Binding a surface that is part oily and part polar poses two chemical problems at once: nonpolar side chains must fit closely enough to exclude water, while polar groups that lose their water need new partners. Such a site lies on 1-acyl-sn-glycerol-3-phosphate acyltransferase from Bdellovibrionota, approached here with a 65-residue minibinder of two helices. None of these binders has been made or assayed, so all structures and effects on binding are computed predictions.

Target sequence: MMRSICTFLFKASGWTFKSDLPKDLRSFIFLGAPHTSNHDFVPAMAVATLMNRNTRFIIKDDWVKFPMSLIMKPAGAIGLDRKKLAEAGHASNTDVMAQLFKDYKELVLMIAPEGTRKATDAWKTGFYYIAQKAKVPIVLGYADFPKKIAGTGPVIYPTDFEKDMKQIMDFYRNITGKVPANFKLDSRYQ

Starting binder: MTKTEKDIKVDEFQDRLMKGFTKSMKKLHKEAKKNGVPEEEFLKKAKKAAIGFLLLLLYIIVKNP

A model of the two together, with the target as the first chain:
């Protein structure tokens, strides 16, 4: 229901879904940037639906807790309790997220690498190590608000962290989010 | 106020609405338990309230393009 509502709003608002993703690629990290506004929710949910894969996403805020969990978990939200995991001596969040790829036959895990909707020049790079550990590629997802285009970009097969991060930054350099001032490329890898 | 500043204010407003909604629903849950309302009955109504709240947030997005 929520995915259908967001897909309807996406199309009705004049957005276009673009994807050249190979049909047999069905397990990957789906990197979502720019993430600059609550307006990102509509195109993000539409892309997750239109890709026609088992797409799940990790969020740590009120969206995965009561009462919103009642609609967000059916939509694909997965909640992680970082504090509980650390207290119990479990593996890092990266290890837990990589294990999800063994728990599902096919899994697309959608991650926002910025860690916040505010501008930061130091991205969270856990998505890269999750991809390496799970032995899945990274697909660059995007939503370009002025162009009203959202979908999938390049597929990155992790080999060289610094080279791959530079390729990722090059892709996002010309994509504009809803609140451009809240988005910044990682200065370490440009 | 620039467009970017307006979008930030909309996001902050929605975040405040979410915190308020969450707090209110937690209070109603405690009261429902105190009054012996079956958990399944309460959660059914809570899901409808969450859908209504999501529609409000989406409406705010539509009205602030």

Initially, the binder's first helix runs from the target's Lys178 and Val179, past Asn38 and Arg117, to a nonpolar patch around Phe66 and Pro67. The second helix returns across the target's Ile71, Trp63 and Leu9. Each variant is built from, and compared with, the best design so far, called the incumbent. Replacements always refer to the binder.

Leu54Ile with Asn64Gln is disfavored by the calculation. In the second helix, Ile54 keeps the target's Met2 but exchanges Trp63 and Ile71 for Phe41 and Met68. Gln64 still hydrogen-bonds to the target's His39, though polar links elsewhere to Lys178 and Asn38 disappear. Isoleucine branches nearer the backbone than leucine and may seat the helix differently.

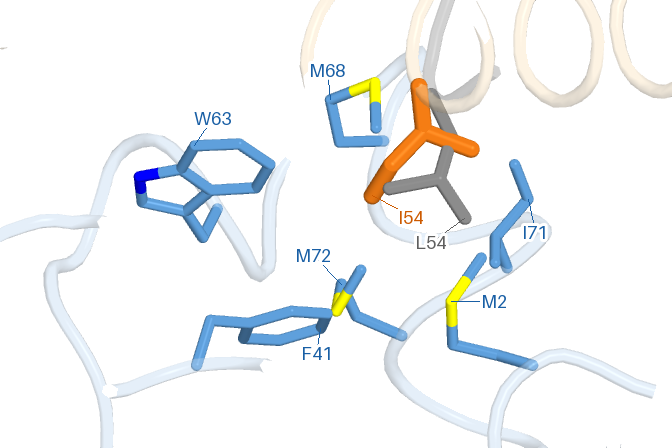
Leu54Ile, with the old side chain gray, the new one orange, and target residues including Met2, Phe41, Trp63 and Ile71 blue. Here and below, any dashes link polar atoms that lie close in one sampled model; the text follows the consensus of the predictions, so the two can differ.

The calculation also disfavors Phe21Trp with His29Ser, both in the first helix. The larger ring reaches the same target residues, Pro67 and Met68, while serine scarcely reaches Phe66. Binder Thr22 and Met25 lose contacts too, suggesting poorer coverage of this patch.

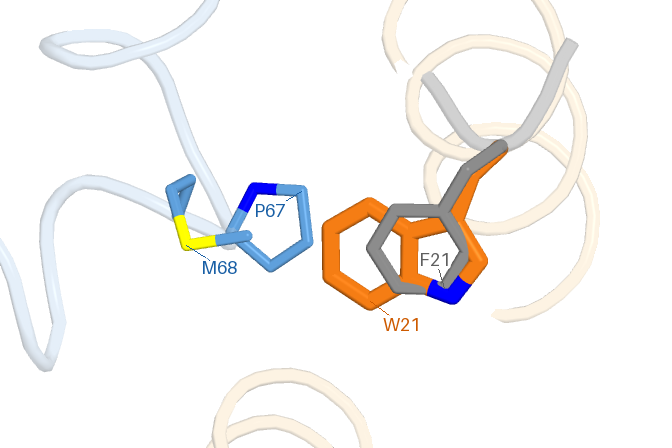
Phe21Trp beside the target's Pro67 and Met68.

Lys47Arg with Leu57Met is favored and becomes the incumbent. Arg47 retains the target's Leu70 but releases Ile71, and Met57 lies against Trp63 as leucine did. The gains appear elsewhere: binder Asp11 forms a salt bridge with the target's Arg117, Leu43 meets Leu70, and Leu54 meets Phe41. Flexible methionine may let the helix settle, but neither replacement can be credited alone.

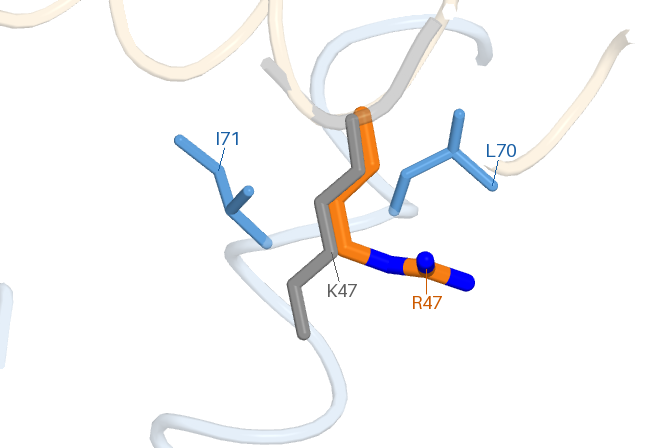
Lys47Arg near the target's Leu70 and Ile71.

Arg47Glu with Pro65Asp is disfavored. Glu47 still rests on the target's Leu70, and the terminal Asp65 trades a backbone hydrogen bond to Lys178 for a salt bridge. However, binder Asp7 loses its own bridge to that lysine, and Ile8 and Asp11 lose contacts with the target's Val179 and Ser37. The new ion pair may simply displace existing interactions.

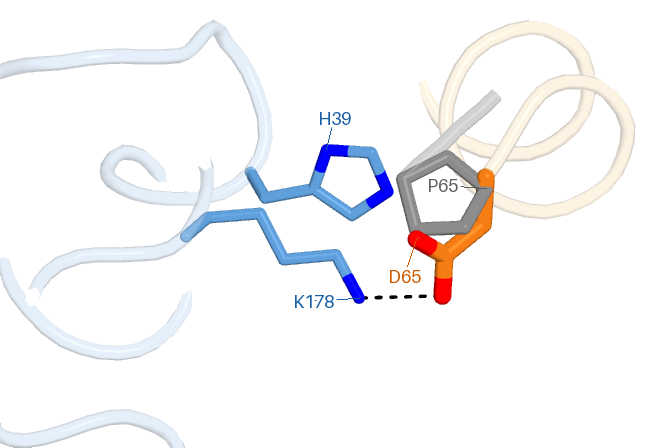
Pro65Asp by the target's His39 and Lys178, with the old binder overlaid on the new pose.

Combining Leu43Gly, Leu54Ile and Val62Ile is strongly disfavored. Glycine nearly abandons the target's Leu70, Ile54 exchanges Phe41 for Met68, and Ile62 keeps Leu9. Binder Phe53 also loses the target's Met68. Glycine removes nonpolar surface and tends to destabilize helices, which plausibly contributes.

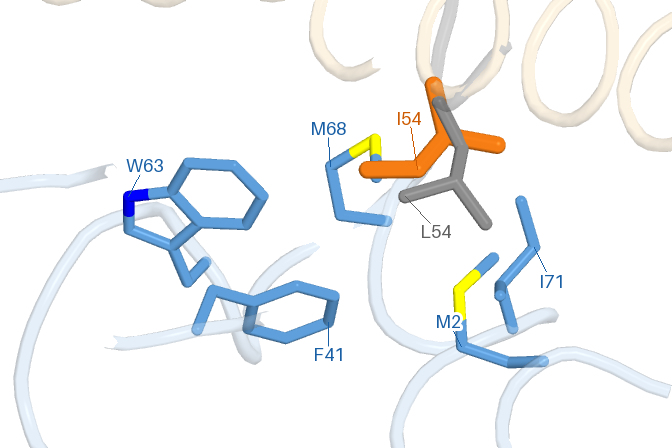
Leu54Ile among the target's Met2, Phe41, Trp63, Met68 and Ile71.

Thr22Ser with Pro65Ala is strongly disfavored by the calculation. Without threonine's methyl group, residue 22 only grazes the target's Pro67, while Ala65 lacks the backbone hydrogen bond to Lys178. The bridge from binder Asp11 to the target's Arg117 also goes, so these small changes seem to loosen much of the interface.

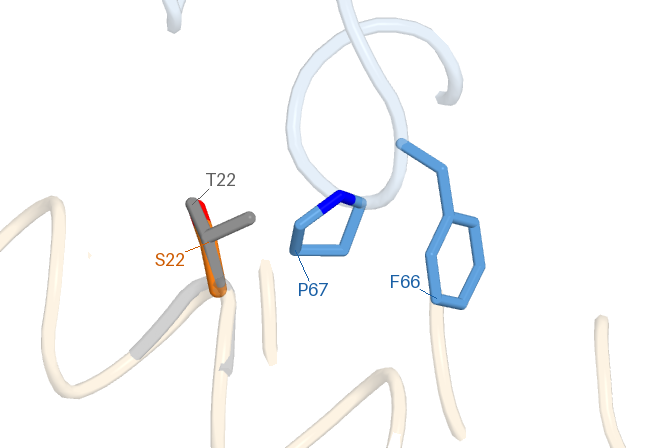
Thr22Ser next to the target's Phe66 and Pro67.

The set Lys3Ile, Phe21Val and Ile51Leu is strongly disfavored. Ile3 removes a positive charge near the target's Lys178 but finds no lasting partner, and Leu51 keeps Met1. Val21 loses the target's Met68 and only brushes Pro67. Losing the aromatic ring probably outweighs any relief of repulsion, though contacts made by binder Asp11 and Leu54 also lapse.

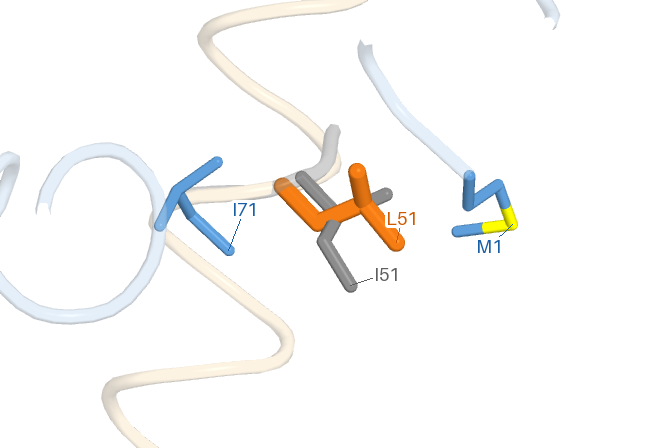
Ile51Leu with the target's Met1 and Ile71.

The calculation disfavors Asp15Glu, Met25Gln and Ile61Thr together. Glu15 keeps the charge but loses both the hydrogen bond to the target's Asn38 and the salt bridge to Arg117, suggesting that length matters here. Gln25 puts a polar amide against the target's Phe66 and Pro67, while Thr61 leaves His39 and Val42 for Asn38.

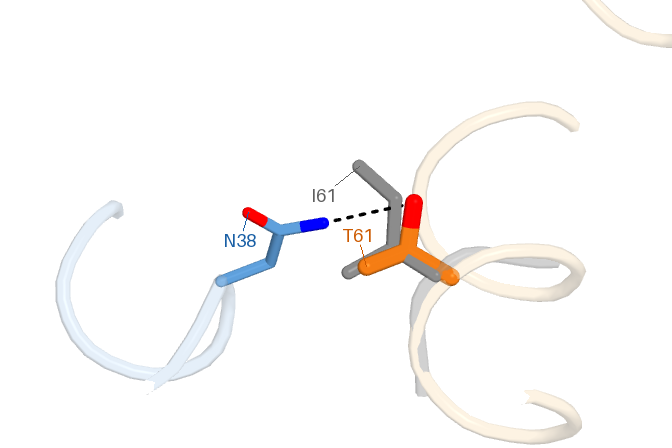
Ile61Thr beside the target's Asn38, with the old binder superimposed on the new pose.

Asp7Ala with His29Arg is favored, and both replacements carry forward. Ala7 still touches the target's Lys178 without the salt bridge, and binder Lys3 no longer sits near that like charge. Arg29 lies against the target's Phe66, which histidine only skimmed in the incumbent. Arginine's long chain and flat charged group suit an aromatic face, while an exposed salt bridge may be worth little in competition with water.

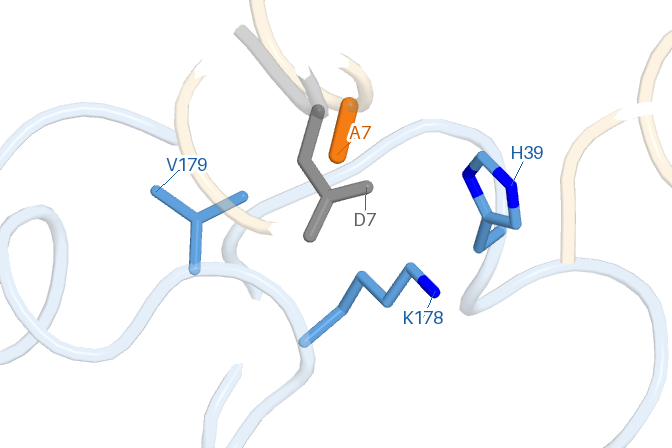
Asp7Ala near the target's His39, Lys178 and Val179.

Thr4Ala, Met25Trp and Pro65Gln are together favored by the calculation and give a new incumbent. Ala4 preserves contact with the target's Val179, and Trp25 sets a broad ring against Phe66 and Pro67, which methionine also touched. Gln65 hydrogen-bonds to the target's Ser13 instead of Lys178. Binder Thr22 moves from the target's Pro67 to Lys65, and Ala50 gains Met68. Wider nonpolar coverage, the new bond and alanine's helical preference could each help.

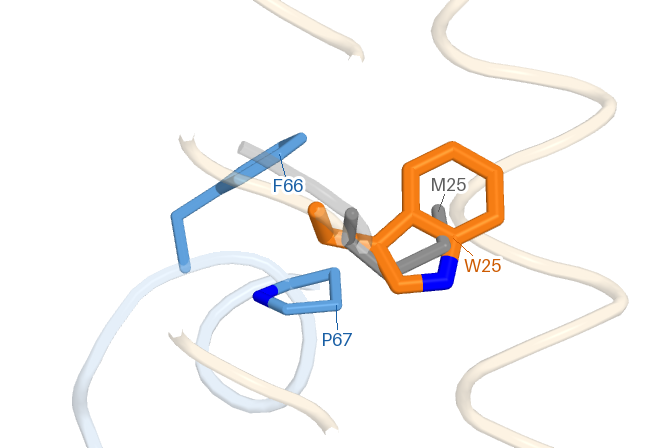
Met25Trp against the target's Phe66 and Pro67.

Asp11Pro, Lys19Glu and Ile61Glu are disfavored as a group. Pro11 gives up the polar network with the target's Ser37, Asn38 and Arg117, and Glu19 has no stable partner. Glu61 leaves the target's His39 and bridges to Arg117, but the binder shifts and its first helix releases Lys178 and Val179. Proline cannot donate a backbone hydrogen bond and may distort that helix.

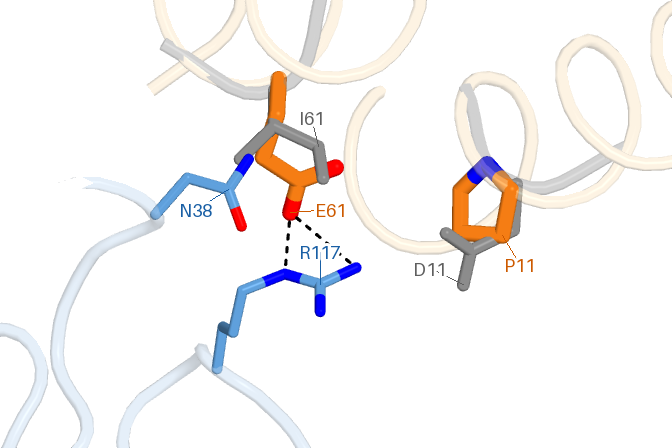
Asp11Pro and Ile61Glu by the target's Asn38 and Arg117, with the old binder overlaid on the new pose.

The calculation strongly disfavors Ile8Tyr with Ala50Met. Tyr8 makes only glancing contact with the target's Val179, which isoleucine covered. Met50 adds the target's Pro67 to Met68 and Ile71, but binder Phe21 loses Met68 and Met18 loses Asp62. A long side chain at position 50 may crowd out its neighbors.

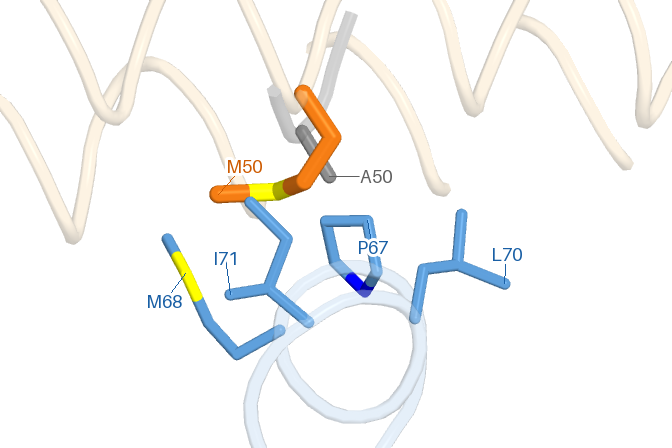
Ala50Met among the target's Pro67, Met68, Leu70 and Ile71.

Ala4Gly, Ala46Gly and Asn64Glu together are strongly disfavored. The glycines all but lose the target's Val179 and Phe66. Glu64 gains a hydrogen bond to the target's His39 and a salt bridge to Lys178, while binder Gln65 loses Ser13. Those polar gains apparently cannot repay the missing contacts and the added flexibility of both helices.

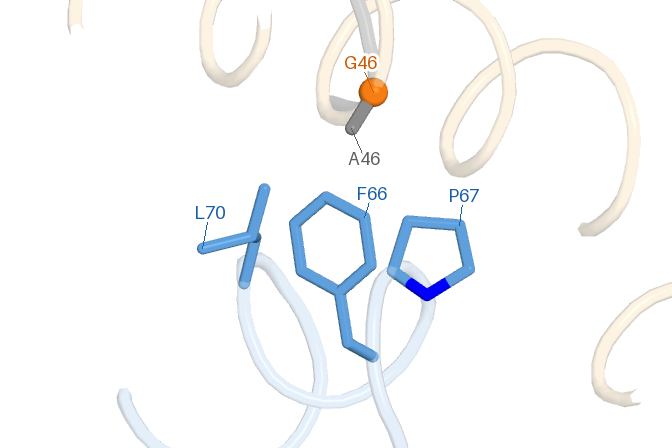
Ala46Gly near the target's Phe66, Pro67 and Leu70.

Met57Glu with Leu58Phe is strongly disfavored by the calculation. Phe58 retains the target's Cys6, Leu9 and Phe41 and adds Ile5, while Glu57 remains against Trp63. Binder Arg47 loses the hydrogen bond it makes in the incumbent to the target's Leu70 backbone. Shielding a carboxylate from water beside tryptophan is a likely cost, though the bulkier Phe58 may share responsibility.

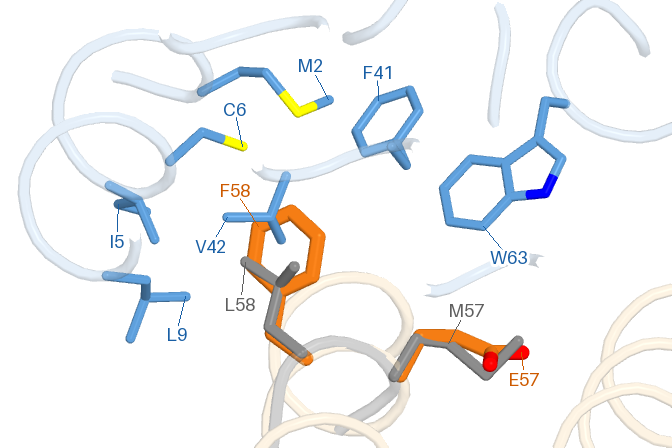
Leu58Phe and Met57Glu with target residues including Ile5, Cys6, Leu9, Phe41 and Trp63.

Gln14Ile with Leu58Met is also strongly disfavored. Isoleucine cannot make glutamine's hydrogen bond to the target's Asn38, and Met58 has no persistent contact where leucine met Cys6, Leu9 and Phe41. Binder Asp15 switches from the target's Arg117 to Lys60. Both helices appear to lose an anchor.

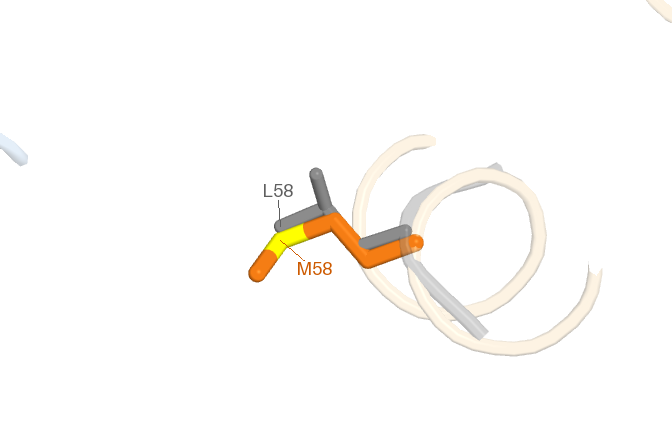
Leu58Met, with the old binder superimposed on the new pose and no target residue near enough to draw.

The calculation strongly disfavors Asp11Glu, Phe21Asn and Ala50Val in combination. It cannot place this binder reliably, so no new contacts explain the result. In the incumbent, Asp11 engages the target's Ser37, Asn38 and Arg117, Phe21 covers Pro67 and Met68, and Ala50 fits against Met68 and Ile71. Extra length, polarity and bulk, respectively, could disturb each site.

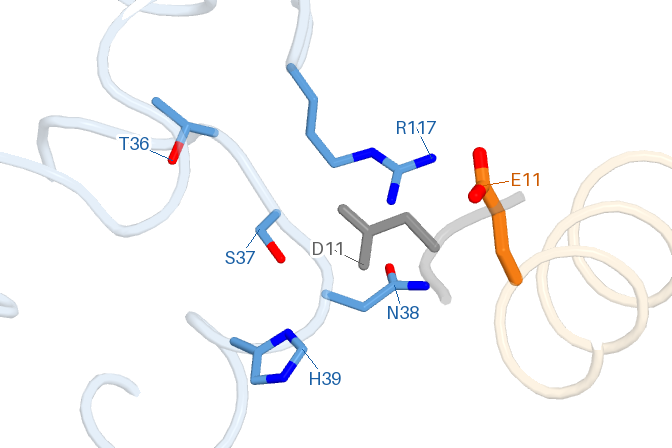
Asp11Glu near the target's Ser37, Asn38 and Arg117, with the variant laid over the earlier design's pose.

Thr22Trp with Leu43Ser is strongly disfavored. Where threonine touched the target's Lys65, tryptophan spreads across Lys65 to Met68 and hydrogen-bonds to the backbone of Asp62. Ser43, however, loses the target's Phe66 and hardly reaches Leu70, and binder Arg29, Met18 and Asp15 each lose an interaction. The large ring may gain its contacts at its neighbors' expense.

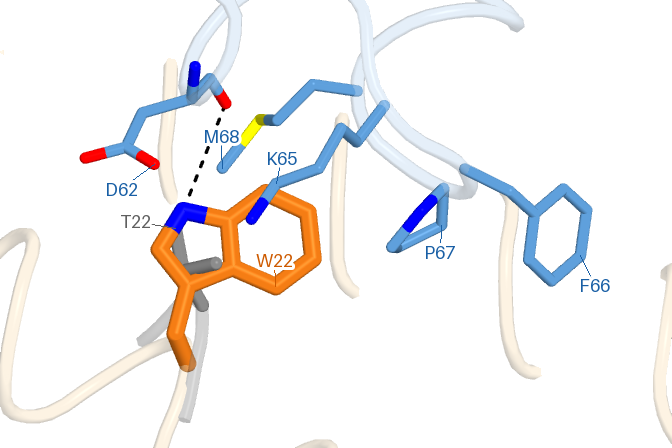
Thr22Trp with the target's Asp62, Lys65, Phe66, Pro67 and Met68.

Asp15Gln, Arg29Tyr and Ala46Tyr are strongly disfavored by the calculation. No trustworthy arrangement of the complex emerges, leaving the cause uncertain. Glutamine lacks the charge that paired with the target's Arg117, and two tyrosines may crowd the space where arginine and alanine met Phe66.

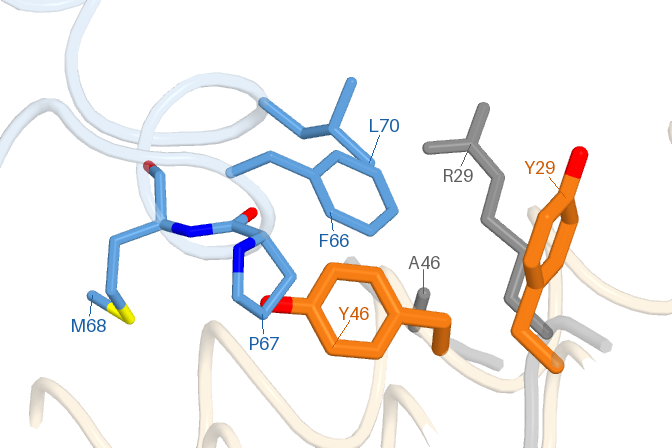
Ala46Tyr and Arg29Tyr around the target's Phe66, Pro67, Met68 and Leu70.

The best design overall carries Thr4Ala, Asp7Ala, Met25Trp, His29Arg, Lys47Arg, Leu57Met and Pro65Gln. The calculation strongly favors it over the start and models its interface with confidence.

Final binder: MTKAEKAIKVDEFQDRLMKGFTKSWKKLRKEAKKNGVPEEEFLKKARKAAIGFLLLMLYIIVKNQ

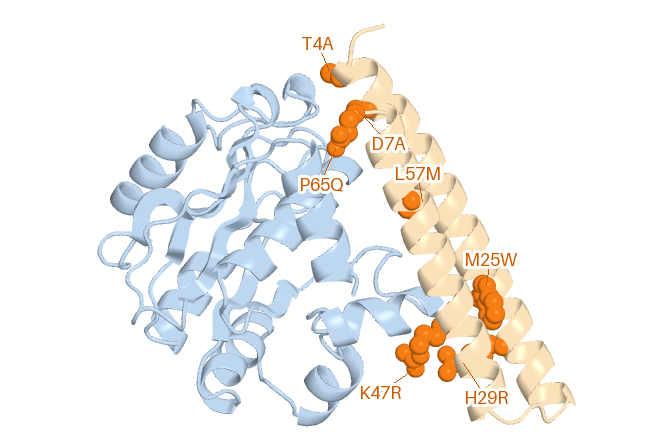
The final complex, with the target pale blue, the binder pale orange, and side chains that differ from the start as orange spheres.

Because replacements came in groups, preferences at single positions remain inferences. At the target's polar cluster of Ser37, Asn38 and Arg117, the predictions favor short acidic side chains at binder positions 11 and 15, with glutamine at 14. Around the target's Phe66, Pro67, Met68 and Leu70, they favor broad coverage from binder Met18, Phe21, Trp25, Leu43 and the arginines at 29 and 47, with small alanines at 46 and 50.

Further along the second helix, the predictions favor leucine at 54 and 58 and methionine at 57, facing the target's Met2, Leu9, Phe41 and Trp63. Binder Ala4, Ala7 and Ile8 suit the target's Lys178 and Val179, and Gln65 offers a hydrogen bond to Ser13. The predictions argue against glycine or proline within the helices, small or polar substitutes for nonpolar anchors, bulk where alanine already fits, and new salt bridges that cost established contacts.